# Fitting a nanobody to the loops of an EF-Tu domain protein

How does a binder grip a patch of loops where positively charged arginines and a lysine sit beside a phenylalanine, prolines and small polar residues? Charged groups need partners when they leave water, while nonpolar ones need a close fit. That was the problem posed by this target, a translation elongation factor EFTu/EF1A C-terminal domain-containing protein from Luteimonas.

Target sequence: MRKTSTLLAATVLSACAAAAANDAQPRGYGVGEEIPVTLTLHTSNGEPRGRQTPIFSKYRPTVSFAGGPEIVCSVSIPRQVRSIAPGQTAEASLNCQEAVAVAPAATGFVVLERGRQIGTGEVRLPPAP

Starting nanobody (119 residues): QVQLAETGGGLVQPGGARTLSCAASESISSFLFIGWYRQAPGKPRELVAEIRIDGEIDYGDSLKGRFTISRDNAANTVNLQMNNLAPEDTALYYCNAGVYRGGKLYDYWGQGTQVTVSS

The predicted pose of the binder on its target:
Amino acid sequence: MRKTSTLLAATVLSACAAAAANDAQPRGYGVGEEIPVTLTLHTSNGEPRGRQTPIFSKYRPTVSFAGGPEIVCSVSIPRQVRSIAPGQTAEASLNCQEAVAVAPAATGFVVLERGRQIGTGEVRLPPAP
Amino acid sequence: QVQLAETGGGLVQPGGARTLSCAASESISSFLFIGWYRQAPGKPRELVAEIRIDGEIDYGDSLKGRFTISRDNAANTVNLQMNNLAPEDTALYYCNAGVYRGGKLYDYWGQGTQVTVSS
């Protein structure tokens, strides 16, 4: 009696595919790299109290990603959108003075002027394959 | 109901200069923004220059530093100084302004003034 054949197949392929997906890996953004976002400004009379006027492209607030340090970022707003008013939400991009790593589970950020939170947002990561 | 009136267009030789002026029917010191757009035949309208209420100026990418926008609150005008003009600057130039009132942005346009640079 000599039938000891163990066939191991297919299982290894699944592990390789999962590792290549990088679903849990942070997405790195270098200095000056555009970070696609959805940005919401607080209302002018809210808590915390927001801005009294809209923002435009080249607005340069500080941003805290996922509770991290405040870093200076420039906001780019599409020309057809033109501005984001208090209480409004729009797609935009950030261009930051420091490198940023964004975990898929923690895409939120806050926007500050002189240490006062005036808005929030979410990084728009590309969909996982 | 803001009215905007452009003046200063016309024919100019290549390398020449020209100043456009936009007069507003309301005080421009309270405008959220005021500036200039242009449209050449068969092309989309494009930004030339814009002054925002906080004094920030945004210039269109194609100008190469040849144009200067300025605001004269006493005369209630916004001026566009254009230098070293080239045939590609030929266009209808529009004044554009925005007023933020009651949580809403109201957008106003002038009728435009033609600038033609001979080739």
């Amino acid at each position: 009696m000599r039938k000891t054949s163990t066939l191991l197949a297919a299982t290894v392929l699944s592990a390789c595919a999962a590792a290549a997906a990088n679903d849990a890996q942070p997405r790195g953004y270098g200095v000056g790299e555009e970070i696609p976002v959805t940005l919401t400004l607080h209302t002018s009379n809210g808590e915390p109290r927001g801005r009294q006027t809209p923002i435009f492209s080249k607005y340069r607030p500080t941003v805290s990603f996922a509770g991290g340090p405040e870093i200076v970022c420039s906001v780019s707003i599409p020309r057809q959108v033109r501005s984001i008013a208090p209480g409004q939400t729009a797609e935009a991009s950030l261009n930051c003075q420091e490198a940023v790593a964004v975990a898929p589970a923690a895409t939120g950020f806050v926007v500050l002027e002189r240490g006062r939170q005036i808005g929030t947002g979410e990084v728009r990561l590309p969909p996982a394959p | 109901q803001v009215q905007l009136a452009e003046t200063g267009g016309g024919l100019v030789q290549p390398g020449g200069a020209r100043t456009l002026s936009c007069a507003a029917s309301e005080s421009i010191s309270s405008f959220l923004f005021i500036g200039w757009y242009r449209q050449a035949p068969g092309k989309p309208r494009e930004l030339v220059a814009e002054i925002r209420i906080d004094g920030e100026i945004d210039y269109g990418d194609s100008l190469k530093g040849r144009f200067t926008i300025s605001r004269d609150n006493a005369a209630n005008t916004v001026n566009l100084q254009m230098n070293n003009l080239a045939p590609e600057d030929t266009a209808l130039y529009y004044c554009n302004a925005g007023v933020y009132r009651g949580g809403k942005l109201y957008d106003y346009w002038g009728q435009g003034t033609q600038v033609t640079v001979s080739s």

All structures and binding effects here were computed rather than measured, and could be mistaken. Numbering runs sequentially along each chain, not by an antibody scheme. Mutations were always in the binder, and each variant was built on the incumbent, the best design so far.

## 1. Positions 32 and 105

The first variant changed L to I at position 32 in CDR1 and L to R at position 105 in CDR3. The starting design had no reliable pose, so neither leucine had known contacts.

Of the two designs, the start was the better predicted binder. The variant could not be placed reliably either, leaving the drop unexplained.

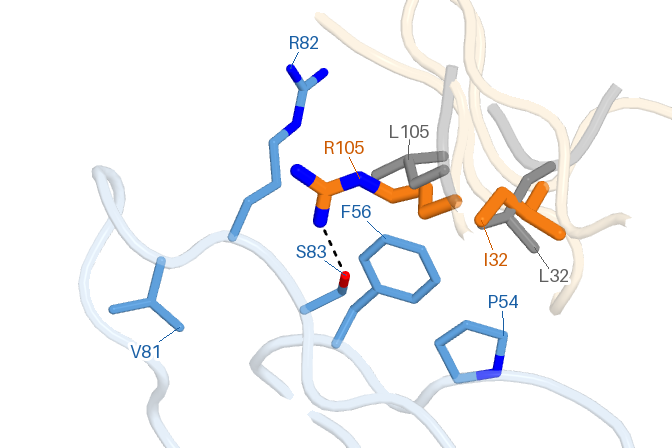
L to I at position 32 and L to R at position 105, with old side chains gray, new ones orange, and target P54, F56, V81, R82 and S83 blue. The close-ups each come from a single predicted structure, whose polar contacts are dashed; a bond that most other predictions lack is treated as absent in the text.

## 2. Position 52

Next came R to Y at position 52 in CDR2, trading a flexible cation for an aromatic ring. The arginine's contacts were still unknown.

The mutation was predicted to reduce affinity and was dropped. No dependable pose emerged to show why.

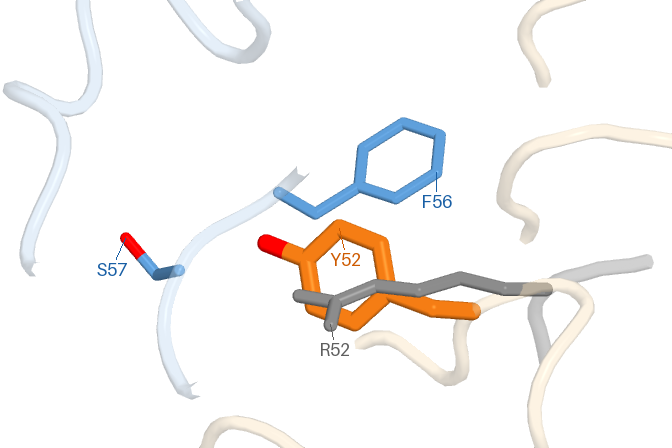
R to Y at position 52, with target F56 and S57.

## 3. Positions 32 and 56

This variant combined L to I at position 32 with E to D at position 56 in CDR2. Neither original residue had an established partner.

Carrying both, the binder was expected to interact more weakly than the starting design. Its placement remained uncertain, and neither mutation could be singled out.

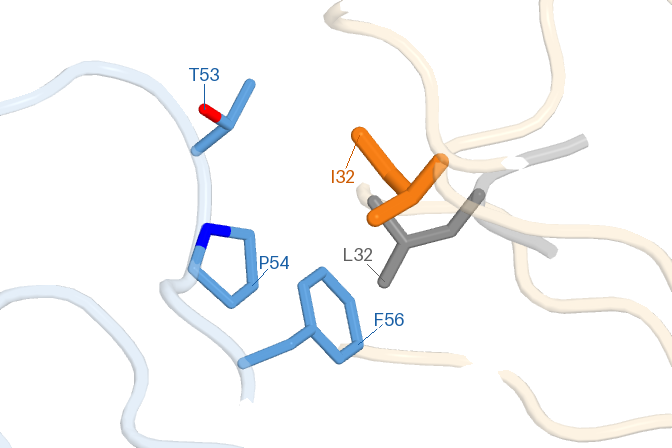
L to I at position 32, with target T53, P54 and F56.

## 4. Position 105

Here L to T at position 105 put a small polar residue in place of a leucine with no assignable contacts.

Between variant and incumbent, the predictions favored the variant, which took over. The binder now had a credible pose, yet its T105 made no consistent contact with the target. Any benefit may have been indirect, perhaps through the shape of CDR3.

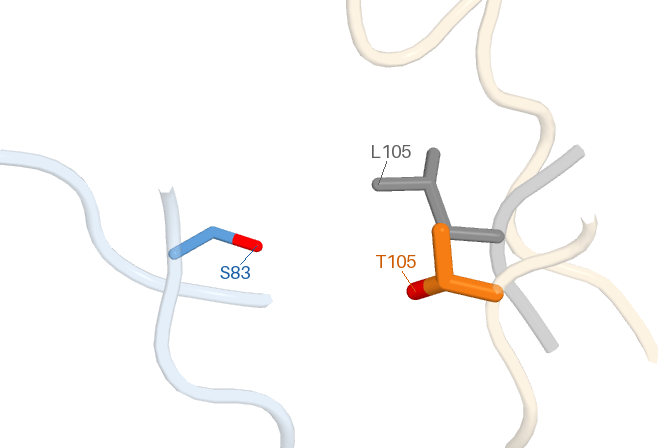
L to T at position 105, with target S83.

## 5. Positions 32 and 100

The mutations were L to R at position 32 and Y to W at position 100 in CDR3. The binder's L32 had rested against target P54 and F56, and its Y100 against target T53 and P54.

The pair was predicted to reduce affinity sharply and was discarded. The pose became unreliable. A charge beside nonpolar rings could have been costly, as could the larger tryptophan, but their effects were not separated.

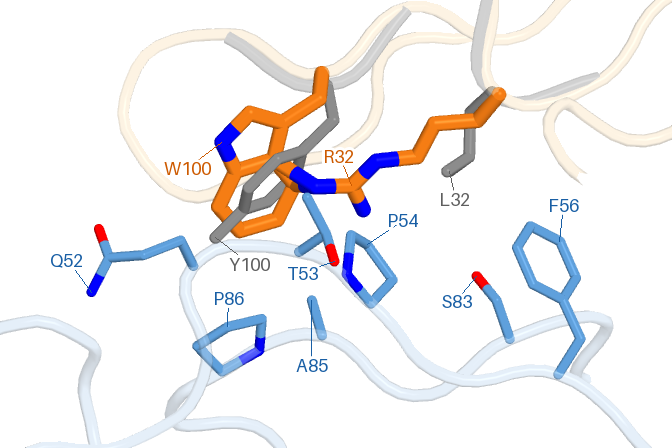
Y to W at position 100 and L to R at position 32, laid onto the earlier design's pose, with target T53, P54, F56 and P86.

## 6. Positions 100 and 107

This variant made Y to I at position 100 and D to E at position 107, both in CDR3. The tyrosine had lain against target T53 and P54, while the aspartate only grazed target R82.

With these mutations, the modelled interaction was far weaker than the incumbent's, and no convincing pose remained. Isoleucine lacks the flat face that tyrosine can offer a proline, a plausible loss, though the longer acid may also have mattered.

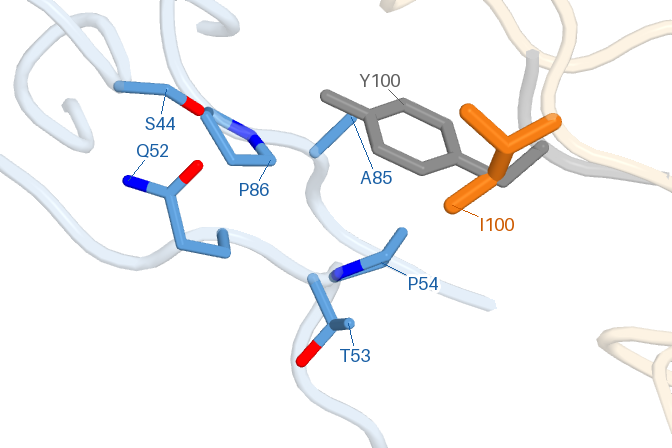
Y to I at position 100, laid onto the earlier design's pose, with target T53, P54, A85 and P86.

## 7. Positions 52 and 58

CDR2 received R to I at position 52 and D to N at position 58. The arginine had packed against target F56 and hydrogen-bonded to the backbone of target S57. The aspartate had formed a salt bridge with target R79.

Neither design was clearly the better predicted binder, so the incumbent stayed. The binder's I52 still met target F56, and its N58 hydrogen-bonded to target K58. Retained packing and a new polar contact may have offset the losses.

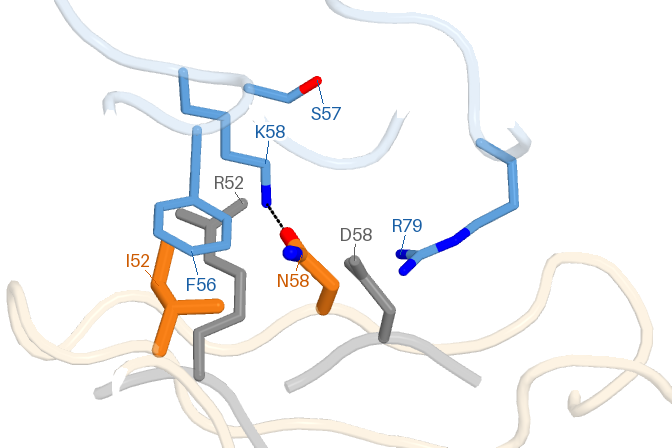
R to I at position 52 and D to N at position 58, with target F56, S57, K58 and R79.

## 8. Position 52

R to Y at position 52 returned, now in the binder carrying T105. The arginine had contacted target F56 and the backbone of target S57.

The mutation again lowered predicted affinity, and the pose became uncertain. Since isoleucine had been tolerated in variant 7, albeit with a second mutation, the rigid ring seemed a likelier problem than the missing hydrogen bond.

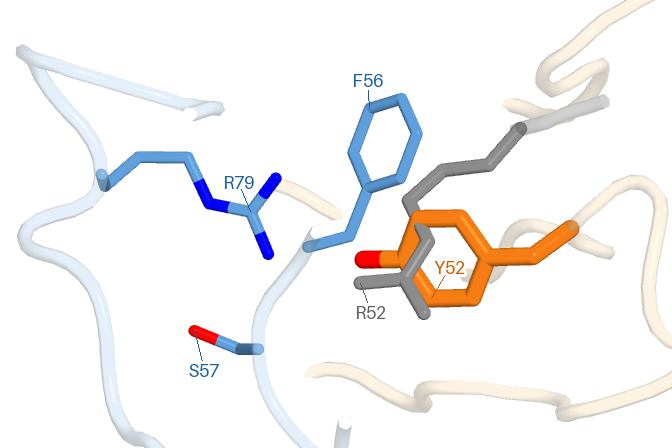
R to Y at position 52, with target F56, S57 and R79.

## 9. Positions 58 and 100

This variant paired D to E at position 58 with Y to I at position 100. The aspartate had bridged to target R79, and the tyrosine had covered target T53 and P54.

So mutated, the binder was expected to hold the target far more weakly, and it had no trustworthy pose. The isoleucine shared with variant 6 was the natural suspect, but it was never tested alone.

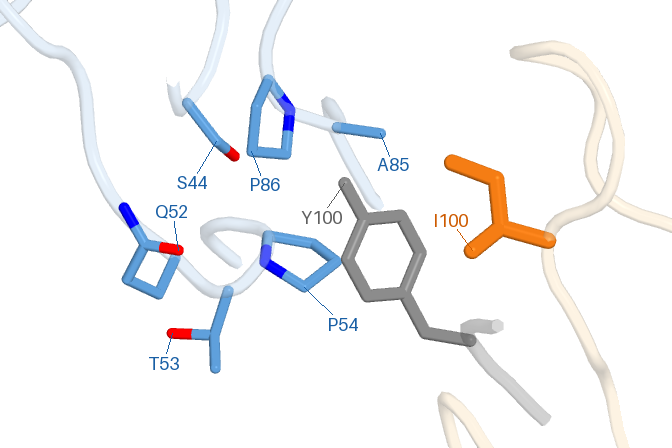
Y to I at position 100, with target T53, P54, A85 and P86.

## 10. Position 50

E to Q at position 50 removed a CDR2 charge while keeping nearly the same shape. The glutamate had formed salt bridges with target R79 and R82.

Of the two, the incumbent was by far the better predicted binder. The variant lost its defined pose, suggesting that this version of the interface depended on the acid to hold the target's arginines.

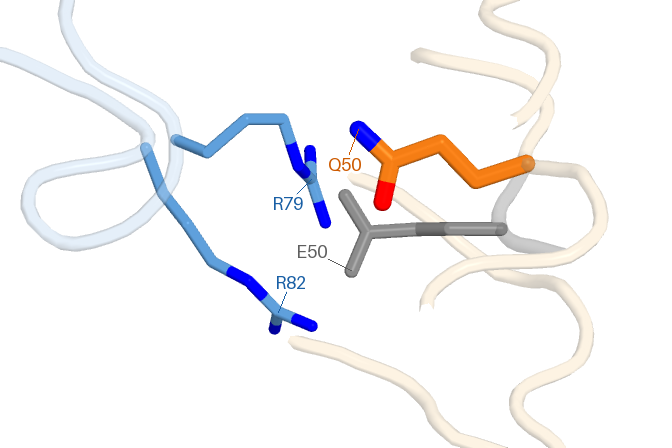
E to Q at position 50, with target R79 and R82.

## 11. Positions 50 and 98

E to Q at position 50 was now joined by G to R at position 98 in CDR3. The glutamate had paired with target R79 and R82, while the glycine had no lasting contact.

The combination was predicted to enhance affinity greatly and became the incumbent. The binder's Q50 hydrogen-bonded to target R82. Its R98 packed against that same arginine, despite their like charges, and hydrogen-bonded to target S83 and the backbone of target V81. Elsewhere, binder Y37 gained packing with target R82, binder I53 met target F56, and binder D61 formed a salt bridge with target R79.

Only R98 distinguished this variant from variant 10, so it accounted for the turnaround in the Q50 background. Its long side chain probably filled space that glycine left empty. Whether it would have worked beside the original glutamate went untested.

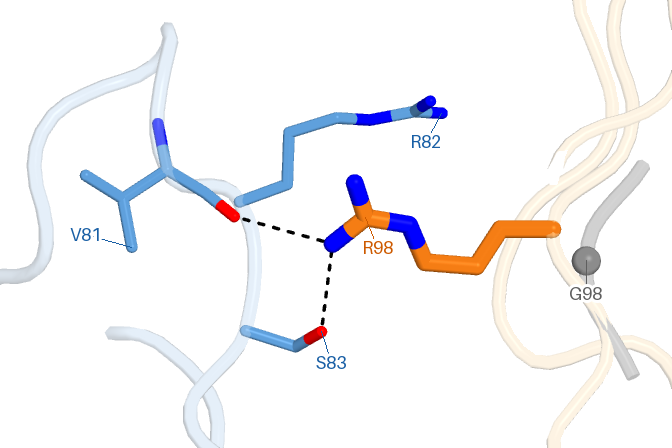
G to R at position 98, with target V81, R82 and S83.

## 12. Position 33

F to W at position 33 enlarged a CDR1 ring that had sat against target F56 and R82.

Carrying tryptophan, the binder had a much weaker computed interaction than the incumbent and could no longer be placed with confidence. The space between those target side chains may have been too tight for a double ring.

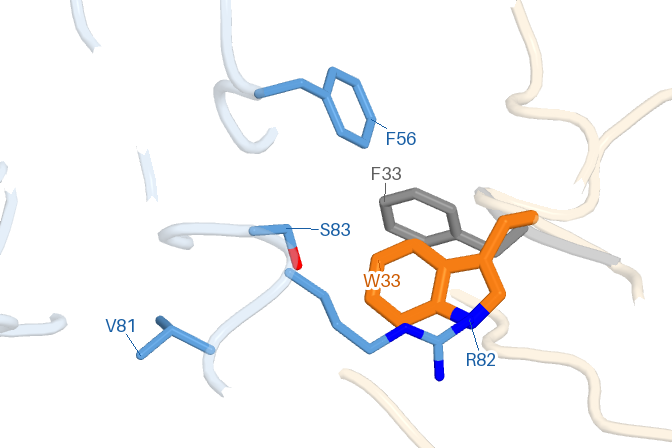
F to W at position 33, laid onto the earlier design's pose, with target F56, V81, R82 and S83.

## 13. Positions 56 and 57

Neighbors in CDR2 changed together: E to D at position 56 and I to L at position 57. The glutamate had packed against target K58 and formed a salt bridge with it. The isoleucine had no persistent target contact.

The better predicted binder was the variant, and both mutations were carried forward. The binder's D56 kept the salt bridge without the packing, while its L57 still had no regular partner. The contacts did not explain the gain, and neither mutation could take sole credit.

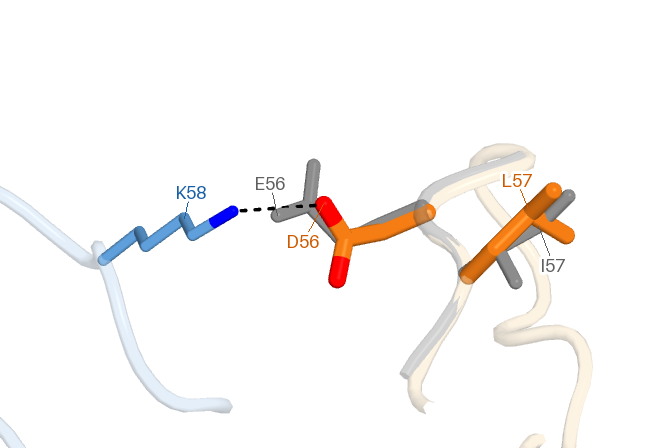
E to D at position 56 and I to L at position 57, with target K58.

## 14. Position 56

D to Q at position 56 replaced the acid that had paired with target K58 with a neutral amide.

The predicted effect was a large loss of affinity, so the aspartate stayed. Glutamine only brushed the lysine, and target R79 lost both its packing with binder L47 and its salt bridge with binder D58. Glutamate and aspartate had each paired with the lysine, suggesting that negative charge here helped seat the surrounding interface.

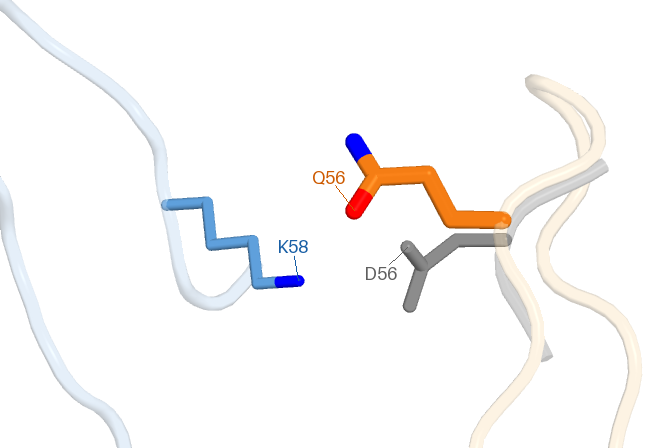
D to Q at position 56, with target K58.

## 15. Position 98

This variant made R to W at position 98. The arginine had packed against target R82, close to its positive charge, and hydrogen-bonded to target S83 and the backbone of target V81.

With tryptophan, the modelled interaction was weaker than the incumbent's. The ring kept the packing on target R82 and a hydrogen bond to target S83, but lost the bond to target V81. That backbone contact, or arginine's flexibility, apparently outweighed relief from charge repulsion.

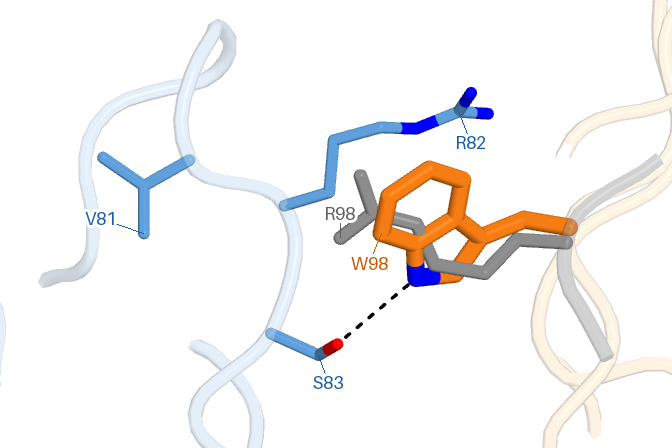
R to W at position 98, with target V81, R82 and S83.

## What this target wants from a binder

The best design was variant 13, with a confidently modelled interface and far better predicted binding than the start. It carried Q50, D56, L57, R98 and T105 as its mutations.

Final sequence: QVQLAETGGGLVQPGGARTLSCAASESISSFLFIGWYRQAPGKPRELVAQIRIDGDLDYGDSLKGRFTISRDNAANTVNLQMNNLAPEDTALYYCNARVYRGGKTYDYWGQGTQVTVSS

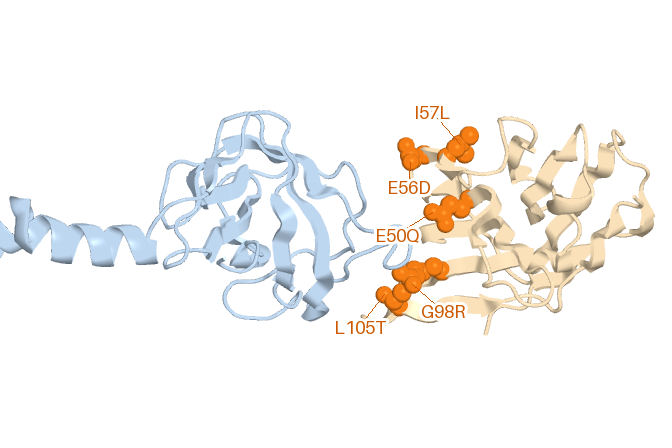
The final complex, with the target pale blue, the binder pale orange and the side chains that differ from the start as orange spheres.

The predictions favored acidic partners for the target's positive charges: binder D56 for target K58, binder D58 and D61 for target R79, and binder D107 for target R82. Evidence was clearest at position 56, whereas a neutral residue at 58 was tolerated in one paired variant.

Around target R82, they favored packing and hydrogen bonds as well. Binder F33 and Y37 lay against it, binder Q50 and N96 hydrogen-bonded to it, and a long, flexible donor at position 98 reached target V81 and S83.

For the nonpolar patch, they favored keeping the existing shapes. Binder L32, F33, R52 and I53 gathered around target F56, and the ring of binder Y100 covered target P54, A85 and P86.

They disfavored tryptophan at binder positions 33 and 98, tyrosine at 52, glutamine at 56, and glutamine at 50 while 98 remained glycine. Replacing binder L32 or Y100 also looked risky, though those positions were only ever changed alongside another mutation.